Reading an antibody interface on an MmcQ/YjbR family protein

A phenylalanine on a helix, with a second phenylalanine right beside it, gives this site its character. It belongs to our target, an MmcQ/YjbR family DNA-binding protein from Alphaproteobacteria, and the binder is an antibody Fv. Every structure and change in binding here is a computational prediction, with nothing measured.

Target: MAVEIARVKALIATLPAVSSAPHFHRTAYRTPRKTFATLDEAGNDLNLMFDPDHRDFFCAQVPDAFSPVPGGWGRMGATRCDLAVVDEATLLSALTAAHRLAAPRTRRGPDRRA

Starting binder: VH: EVKLHQSGAELVNPGASVKISCKAPGYLSTSKLFEWVKQRPGHGLEWIGEINPKTGKTNYNEKFKDKATFTADTSSNTAYMQLSSLTSDDSAVYYCAKGNFRYWGQGTTVTVSS VL: DIELTQSPSSMYASLGERVTITCKASQDEVFFFNWFQQKPGKSPKTLIYHATKLADGVPSRFSGSGSGQDYSLIISSLEFEDMGIYYCLQRRIGTLTFGGGTKLELK

Predicted complex (target, then binder):
Amino acid sequence: MAVEIARVKALIATLPAVSSAPHFHRTAYRTPRKTFATLDEAGNDLNLMFDPDHRDFFCAQVPDAFSPVPGGWGRMGATRCDLAVVDEATLLSALTAAHRLAAPRTRRGPDRRA
Amino acid sequence: EVKLHQSGAELVNPGASVKISCKAPGYLSTSKLFEWVKQRPGHGLEWIGEINPKTGKTNYNEKFKDKATFTADTSSNTAYMQLSSLTSDDSAVYYCAKGNFRYWGQGTTVTVSS
Amino acid sequence: DIELTQSPSSMYASLGERVTITCKASQDEVFFFNWFQQKPGKSPKTLIYHATKLADGVPSRFSGSGSGQDYSLIISSLEFEDMGIYYCLQRRIGTLTFGGGTKLELK
Repeated sequence: MAVEIARVKALIATLPAVSSAPHFHRTAYRTPRKTFATLDEAGNDLNLMFDPDHRDFFCAQVPDAFSPVPGGWGRMGATRCDLAVVDEATLLSALTAAHRLAAPRTRRGPDRRA
Repeated sequence: EVKLHQSGAELVNPGASVKISCKAPGYLSTSKLFEWVKQRPGHGLEWIGEINPKTGKTNYNEKFKDKATFTADTSSNTAYMQLSSLTSDDSAVYYCAKGNFRYWGQGTTVTVSS
Repeated sequence: DIELTQSPSSMYASLGERVTITCKASQDEVFFFNWFQQKPGKSPKTLIYHATKLADGVPSRFSGSGSGQDYSLIISSLEFEDMGIYYCLQRRIGTLTFGGGTKLELK
């Protein structure tokens, strides 16, 4: 089960406060705080800016689709997603997680309106 | 349907330990984790924890971390759960699962005599 | 506390009826979501994985929907063999939680 590039972009569009910019041959997707994903349309892959816990989680759950980015970025948690293998529900979960990790920290306030 | 094979029913004394095995067929590779689940008579399903058989890494439900111990043998594709210090509350059917719960064992009934 | 609230806990339905069972997660960051059917004396059987994907050999009258915190299992036209207990399951990092179950009986 594969996810087409157009669908990847559609899924990212469902996330709040996302901007994009080109970065060499990839497109970087950002929250107001930082980049959470980069897309290589030609290479058919997506890098997710996870922490080590999320990297380990997705790599263990779906090892055919997720692997650490090589080198220092991977040691810090960056995770490659193979768009030819991943299913859409899993991809949305991964994108949502990366987006949340990149969200502005003041967003974490508890619901105090009770 | 593809199923995992669990060891047989156990009748044990309070305070004893029991070790349940769960063998997966060699062709199952959709997930690397073995999952363990408890179901007491007339009750729902309760997650005990999981083990990655390749790394030995475990993750326990906090309620069971002093009750259950997981091990695995990759050469036989078999996972084990040891339950210690048994009481009547431990009388239940115990299931293993694999592939994000796509495949289940037949269950192992543990009866702790009073 | 992390909870998965499944509704209803039991129901009666007629053959051919559309049945909907719901689960609501108490918190977000639900990464995987599954639905199971359990017959008396049997292991649970997976119906839906990844919230919407039908497991192999499961009739097409079963479907799953939802994302975030709200999930549904739908049986489009109830058949006699669909009687049993249905469970949902959420997976988060570090924990899994089953719903309390829905007993489905023929009216």

Numbering is sequential along each chain. Binder residues carry VH or VL, and unprefixed residues are the target's.

That phenylalanine is F57. At the start, VL F31 and VL F32 of CDR-L1 pack against it, as do VL R91 and VL I93 of CDR-L3. VL D28 and VL E29 form salt bridges with R100, while VL H50 and VL K53 of CDR-L2 meet D87. Each design is built on, and compared with, the best so far, which we call the parent.

Swap in VH T30->N and VL A51->T, and the binder is predicted to be stronger. VH position 30, in CDR-H1, makes no steady contact before or after. In CDR-L2, the larger threonine reaches A89, where alanine had no lasting contact. VL F32 also gains F58, while VL R91 loses its hydrogen bond to Q61. The threonine is the likelier contributor, but the replacements are not separated. Both carry forward.

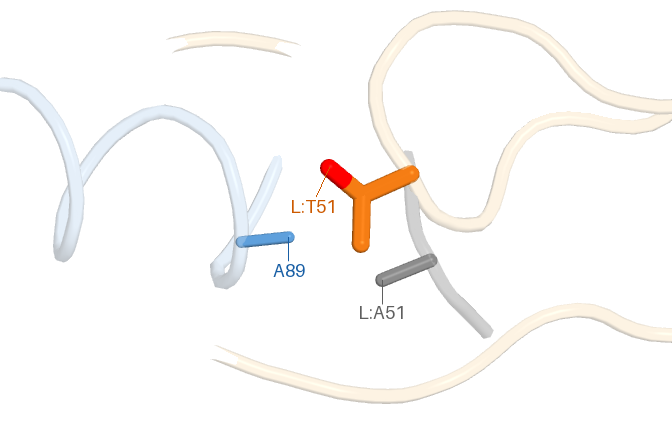
VL A51->T beside A89, with the old side chain gray, the new one orange and target residues blue, as in all close-ups. In every panel, a dashed line is a polar contact in that particular model; the description keeps to bonds found in a majority of the models.

The VL F32->Q variant is predicted to associate far less readily than the parent. The phenylalanine lies against F57, F58, Q61, V62 and T90, and with glutamine no reliable pose emerges. A polar amide is probably a poor cover for this largely nonpolar patch.

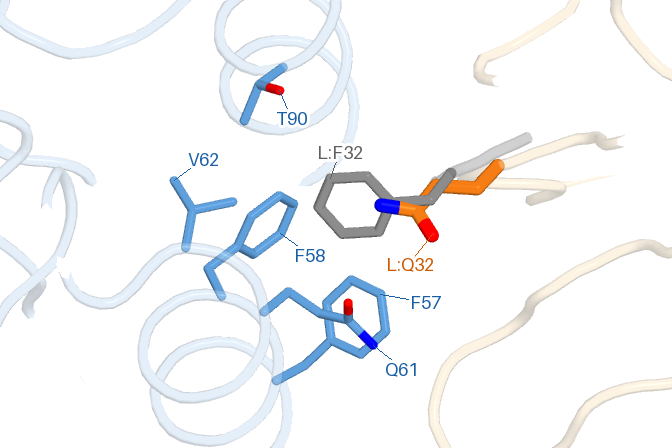
VL F32->Q with F57, F58, Q61, V62 and T90.

As for VL F32->D, the binder is expected to hold the target far more loosely. Again no trustworthy pose replaces the ring's packing. Aspartate is short and charged, and burying it here would presumably cost water contacts with little in return.

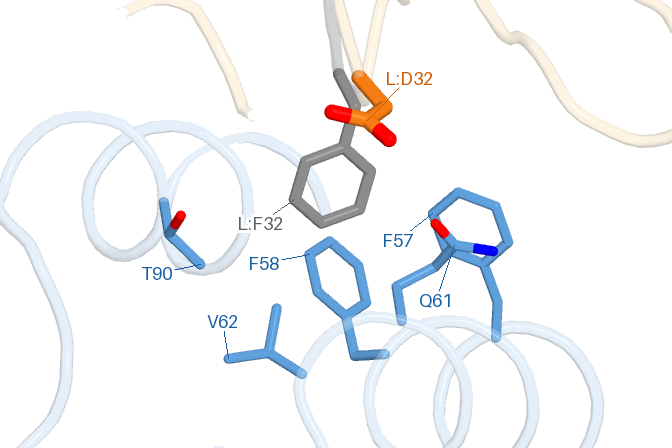
VL F32->D, laid onto the parent's pose, with F57, F58, Q61, V62 and T90.

Put in VL E29->I and the modelled binder ends up weaker. This CDR-L1 glutamate both packs against R100 and pairs with its charge; isoleucine keeps only the packing. The pose shifts, and VL D28 loses its salt bridge too, so the cost may reflect both lost charge pairing and displacement.

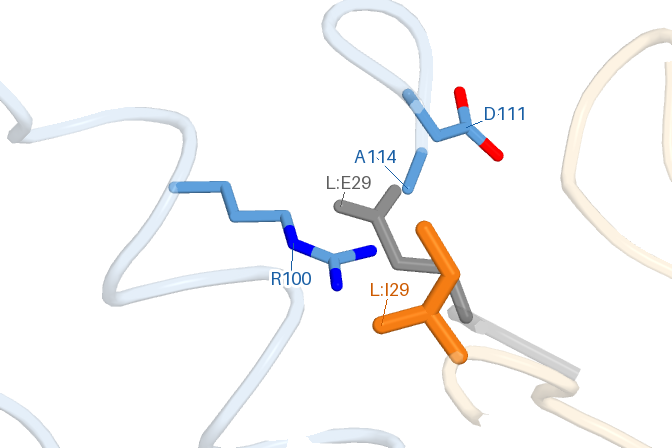
VL E29->I with R100, D111 and A114, the parent laid onto the new pose.

A variant with VL F32->T and VL T52->L is computed to associate far less readily. The old threonine, in CDR-L2, only grazes D87 and A89, and the new design has no dependable pose. Losing the ring beside F57 is the natural suspect, though this pair cannot establish that.

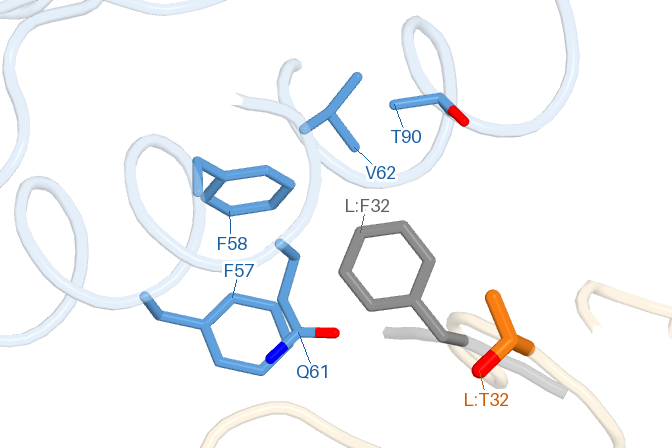
VL F32->T with F57, F58, Q61, V62 and T90.

With VL F32->W, predicted binding is about the same as the parent's. Tryptophan keeps the phenylalanine's packing partners and adds a hydrogen bond to T90. A larger aromatic evidently fits in this setting, but the extra bond brings no clear gain, and phenylalanine stays.

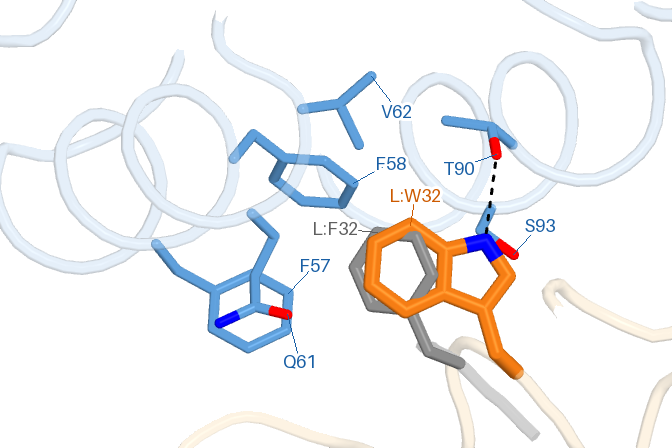
VL F32->W with F57, F58, Q61, V62, T90 and S93.

Swap in VL F31->L and the prediction is a stronger binder. Leucine keeps the packing on F57 and F58 and the backbone hydrogen bond to S93, but gives up A97. Elsewhere VL T52 settles against A89 and VL I93 against D53, while VL F32 loses V62. A smaller hydrophobic side chain may let the neighboring loops seat better. This becomes the parent.

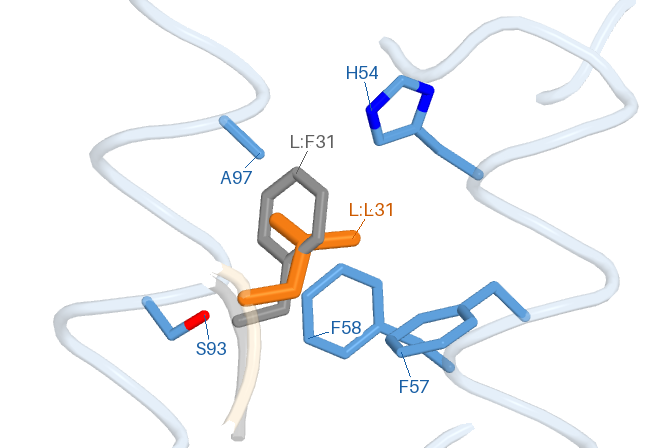
VL F31->L with H54, F57, F58, S93 and A97.

The VL F32->T variant, now a single replacement, is predicted to associate far less readily. The ring's packing on F57, F58, Q61 and T90 gives way to no credible pose. Threonine alone thus suffices for a large loss, probably because it is too short and polar.

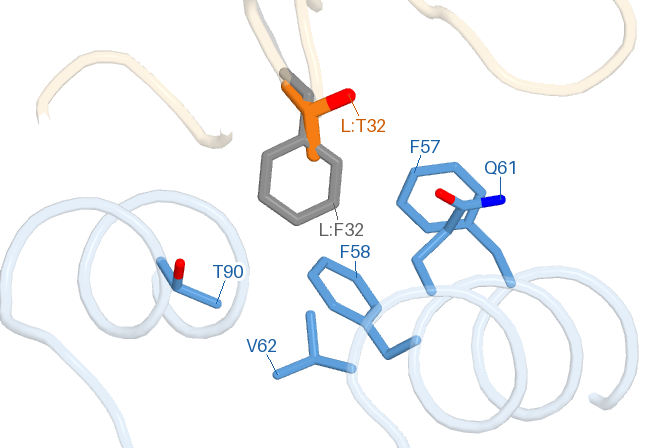
VL F32->T with F57, F58, Q61, V62 and T90.

Returning to VL F32->W on this parent, we get far looser predicted binding. Tryptophan touches F57, Q61 and V62 but leaves F58 and T90, and the pose moves. VH K57 gains a salt bridge to D53, yet VL L31 loses F58, VL T52 loses A89 and VL I93 loses D53. The bulk tolerated beside VL F31 seems to fit poorly beside leucine: a replacement's effect depends on its neighbors.

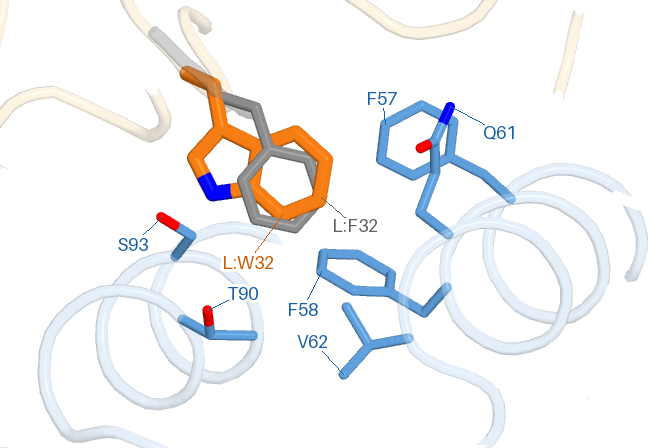
VL F32->W with F57, F58, Q61, V62, T90 and S93.

Put in VL F32->S and the computed binder is far weaker. No convincing pose is found. Serine's small hydroxyl side chain presumably cannot fill the space the ring occupies against F57 and F58.

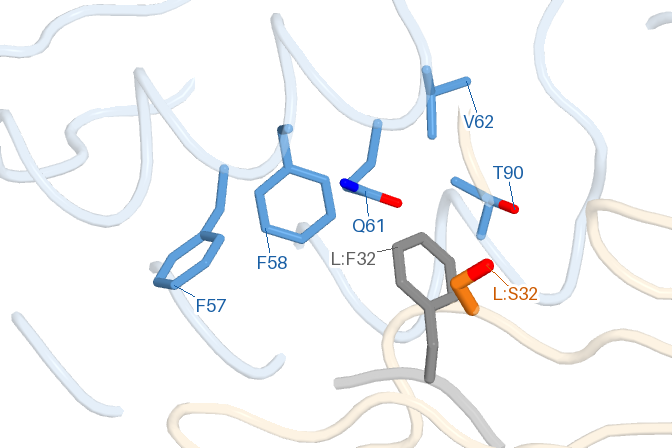
VL F32->S with F57, F58, Q61, V62 and T90.

The VL T52->P variant is expected to associate less readily than the parent. Threonine packs on A89, whereas proline scarcely reaches it. In a shifted pose, VH K32 meets P63, VH L33 meets A60, and VL L31 trades F58 for H54. Proline restricts the backbone, which may disturb how CDR-L2 sits.

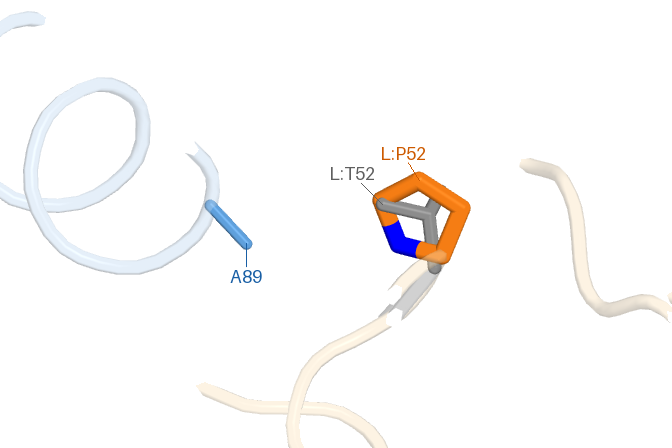
VL T52->P with A89, the parent laid onto the new pose.

For VH N100->S together with VL T52->H, the model predicts looser binding. In CDR-H3, serine hydrogen-bonds to Q61, which asparagine only brushes. Histidine keeps the packing on A89, VL F32 gains V62, and VL R91 packs on Q61. These contacts do not explain the loss, and neither replacement can be singled out.

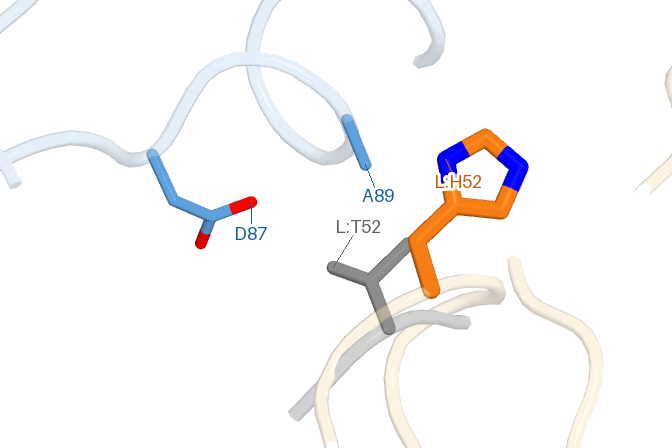
VL T52->H with D87 and A89.

Swap in VL L31->V and the binder ends up far weaker in the prediction. Valine retains F57, F58 and the backbone bond to S93. VL I93 loses D53, while VH N100 gains Q61 and VL F32 gains V62. So little change hardly accounts for so large a drop; perhaps valine, shorter and branched near the backbone, fills the space less well than leucine or phenylalanine.

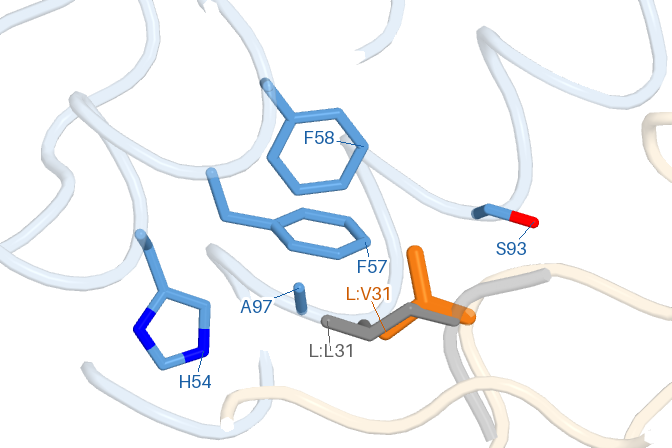
VL L31->V with H54, F57, F58, S93 and A97.

The VL D28->Q variant is modelled to associate about as readily as the parent. Glutamine gives up the salt bridge with R100 but preserves the backbone hydrogen bond to it. This particular charge therefore appears dispensable, though with no gain the aspartate stays.

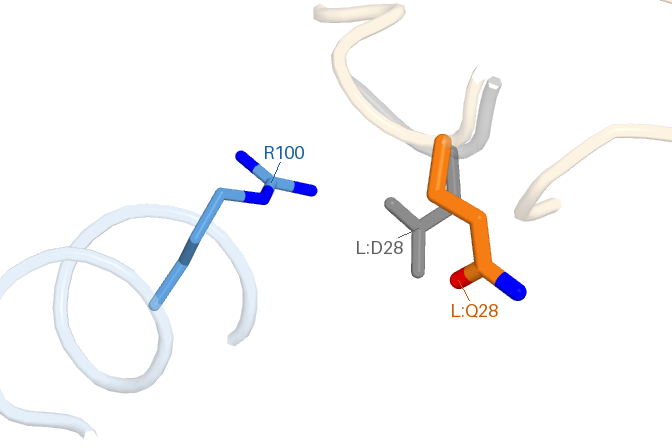
VL D28->Q with R100.

With VL F32->L, the binder is predicted to hold the target more tightly. Leucine keeps F57 and Q61, leaves F58 and T90, and picks up V62. VL H50 now packs on V62, VL R91 on Q61 and VL T51 on A89, while VL T52 releases A89 and VL E29 no longer packs on R100. The position seems to need nonpolar bulk without needing a ring, and leucine may let its neighbors close in. This is the new parent.

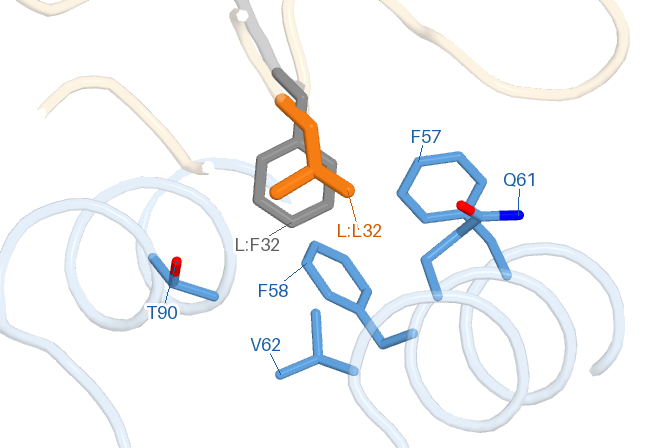
VL F32->L with F57, F58, Q61, V62 and T90.

Put in VL L31->R and we expect a far weaker binder. In this parent, leucine packs on H54, F57 and F58. Arginine loses all that packing and keeps only the backbone bond to S93. Its long, charged side chain probably suits this aromatic surface poorly.

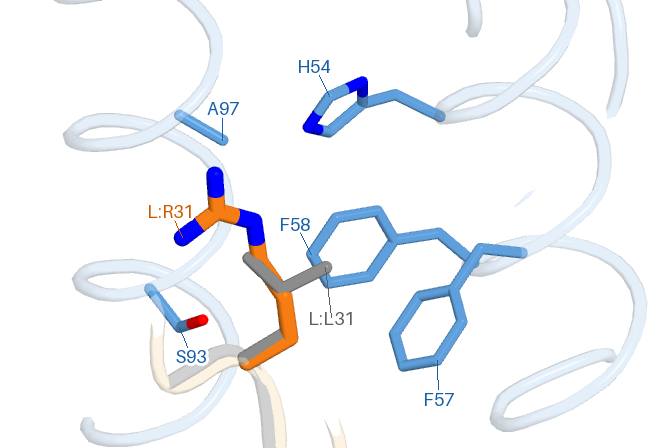
VL L31->R with H54, F57, F58, S93 and A97.

The variant combining VL L31->H and VL H50->V is predicted to associate far less readily. The new histidine holds F57, F58 and the S93 bond, and hydrogen-bonds to H54. Valine, however, leaves V62 and merely skims D87 and T90. VL L32 also loses V62 and VL K53 loses D87, though VL E29 regains R100. Either a polar ring against the phenylalanines or a loosened CDR-L2 could be responsible.

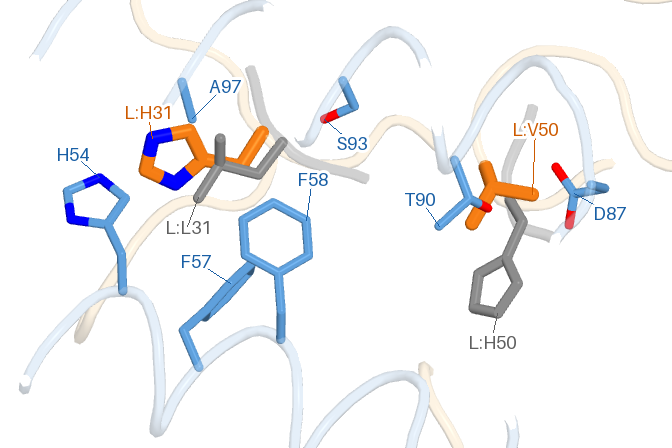
VL L31->H and VL H50->V with H54, F57, F58, D87, T90, S93 and A97.

As for VH N100->A, computed binding is about the same as the parent's. Asparagine and alanine alike make only glancing contact with Q61, so the amide seems to contribute little. The parent is kept.

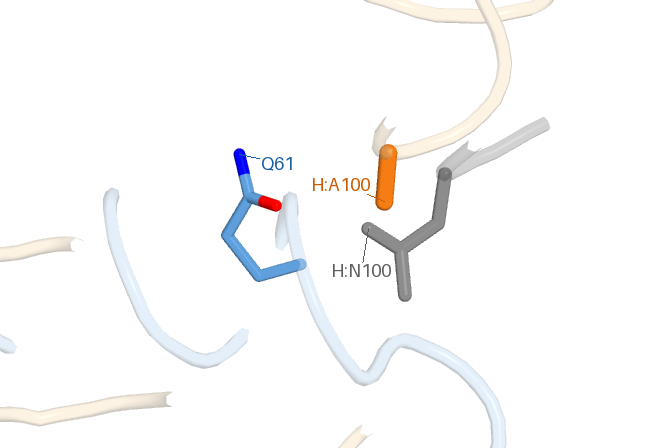
VH N100->A with Q61.

The best design overall carries VH T30->N, VL F31->L, VL F32->L and VL A51->T. It is predicted to bind far better than the start, with a confidently modelled interface.

Final binder: VH: EVKLHQSGAELVNPGASVKISCKAPGYLSNSKLFEWVKQRPGHGLEWIGEINPKTGKTNYNEKFKDKATFTADTSSNTAYMQLSSLTSDDSAVYYCAKGNFRYWGQGTTVTVSS VL: DIELTQSPSSMYASLGERVTITCKASQDEVLLFNWFQQKPGKSPKTLIYHTTKLADGVPSRFSGSGSGQDYSLIISSLEFEDMGIYYCLQRRIGTLTFGGGTKLELK

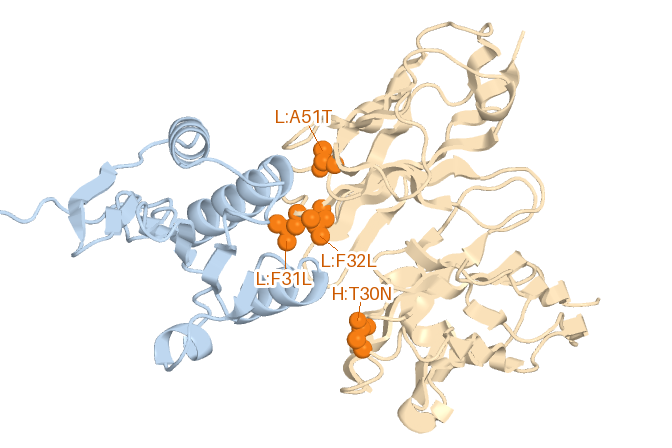
The whole final complex, with the target pale blue, the binder pale orange and side chains that differ from the start as orange spheres.

What does this target want? The predictions favor a VL interface centered on F57, with leucine at VL 31 against H54, F57 and F58, and leucine at VL 32 against F57, Q61 and V62. Phenylalanine serves at either position, but less well. VL R91 and VL I93 complete the packing around F57, although neither is varied here. At the edges, the favored design has VL H50 on V62, VL T51 on A89, VL K53 on D87 and a backbone hydrogen bond from VL 28 to R100, where the side chain need not be acidic.

The predictions argue against small, polar or charged residues at VL 32, tryptophan there beside VL L31, valine or arginine at VL 31, isoleucine in place of VL E29, and proline at VL 52. Added hydrogen bonds bring no evident reward in these designs; well-fitted, medium-sized hydrophobic side chains are what the predictions favor.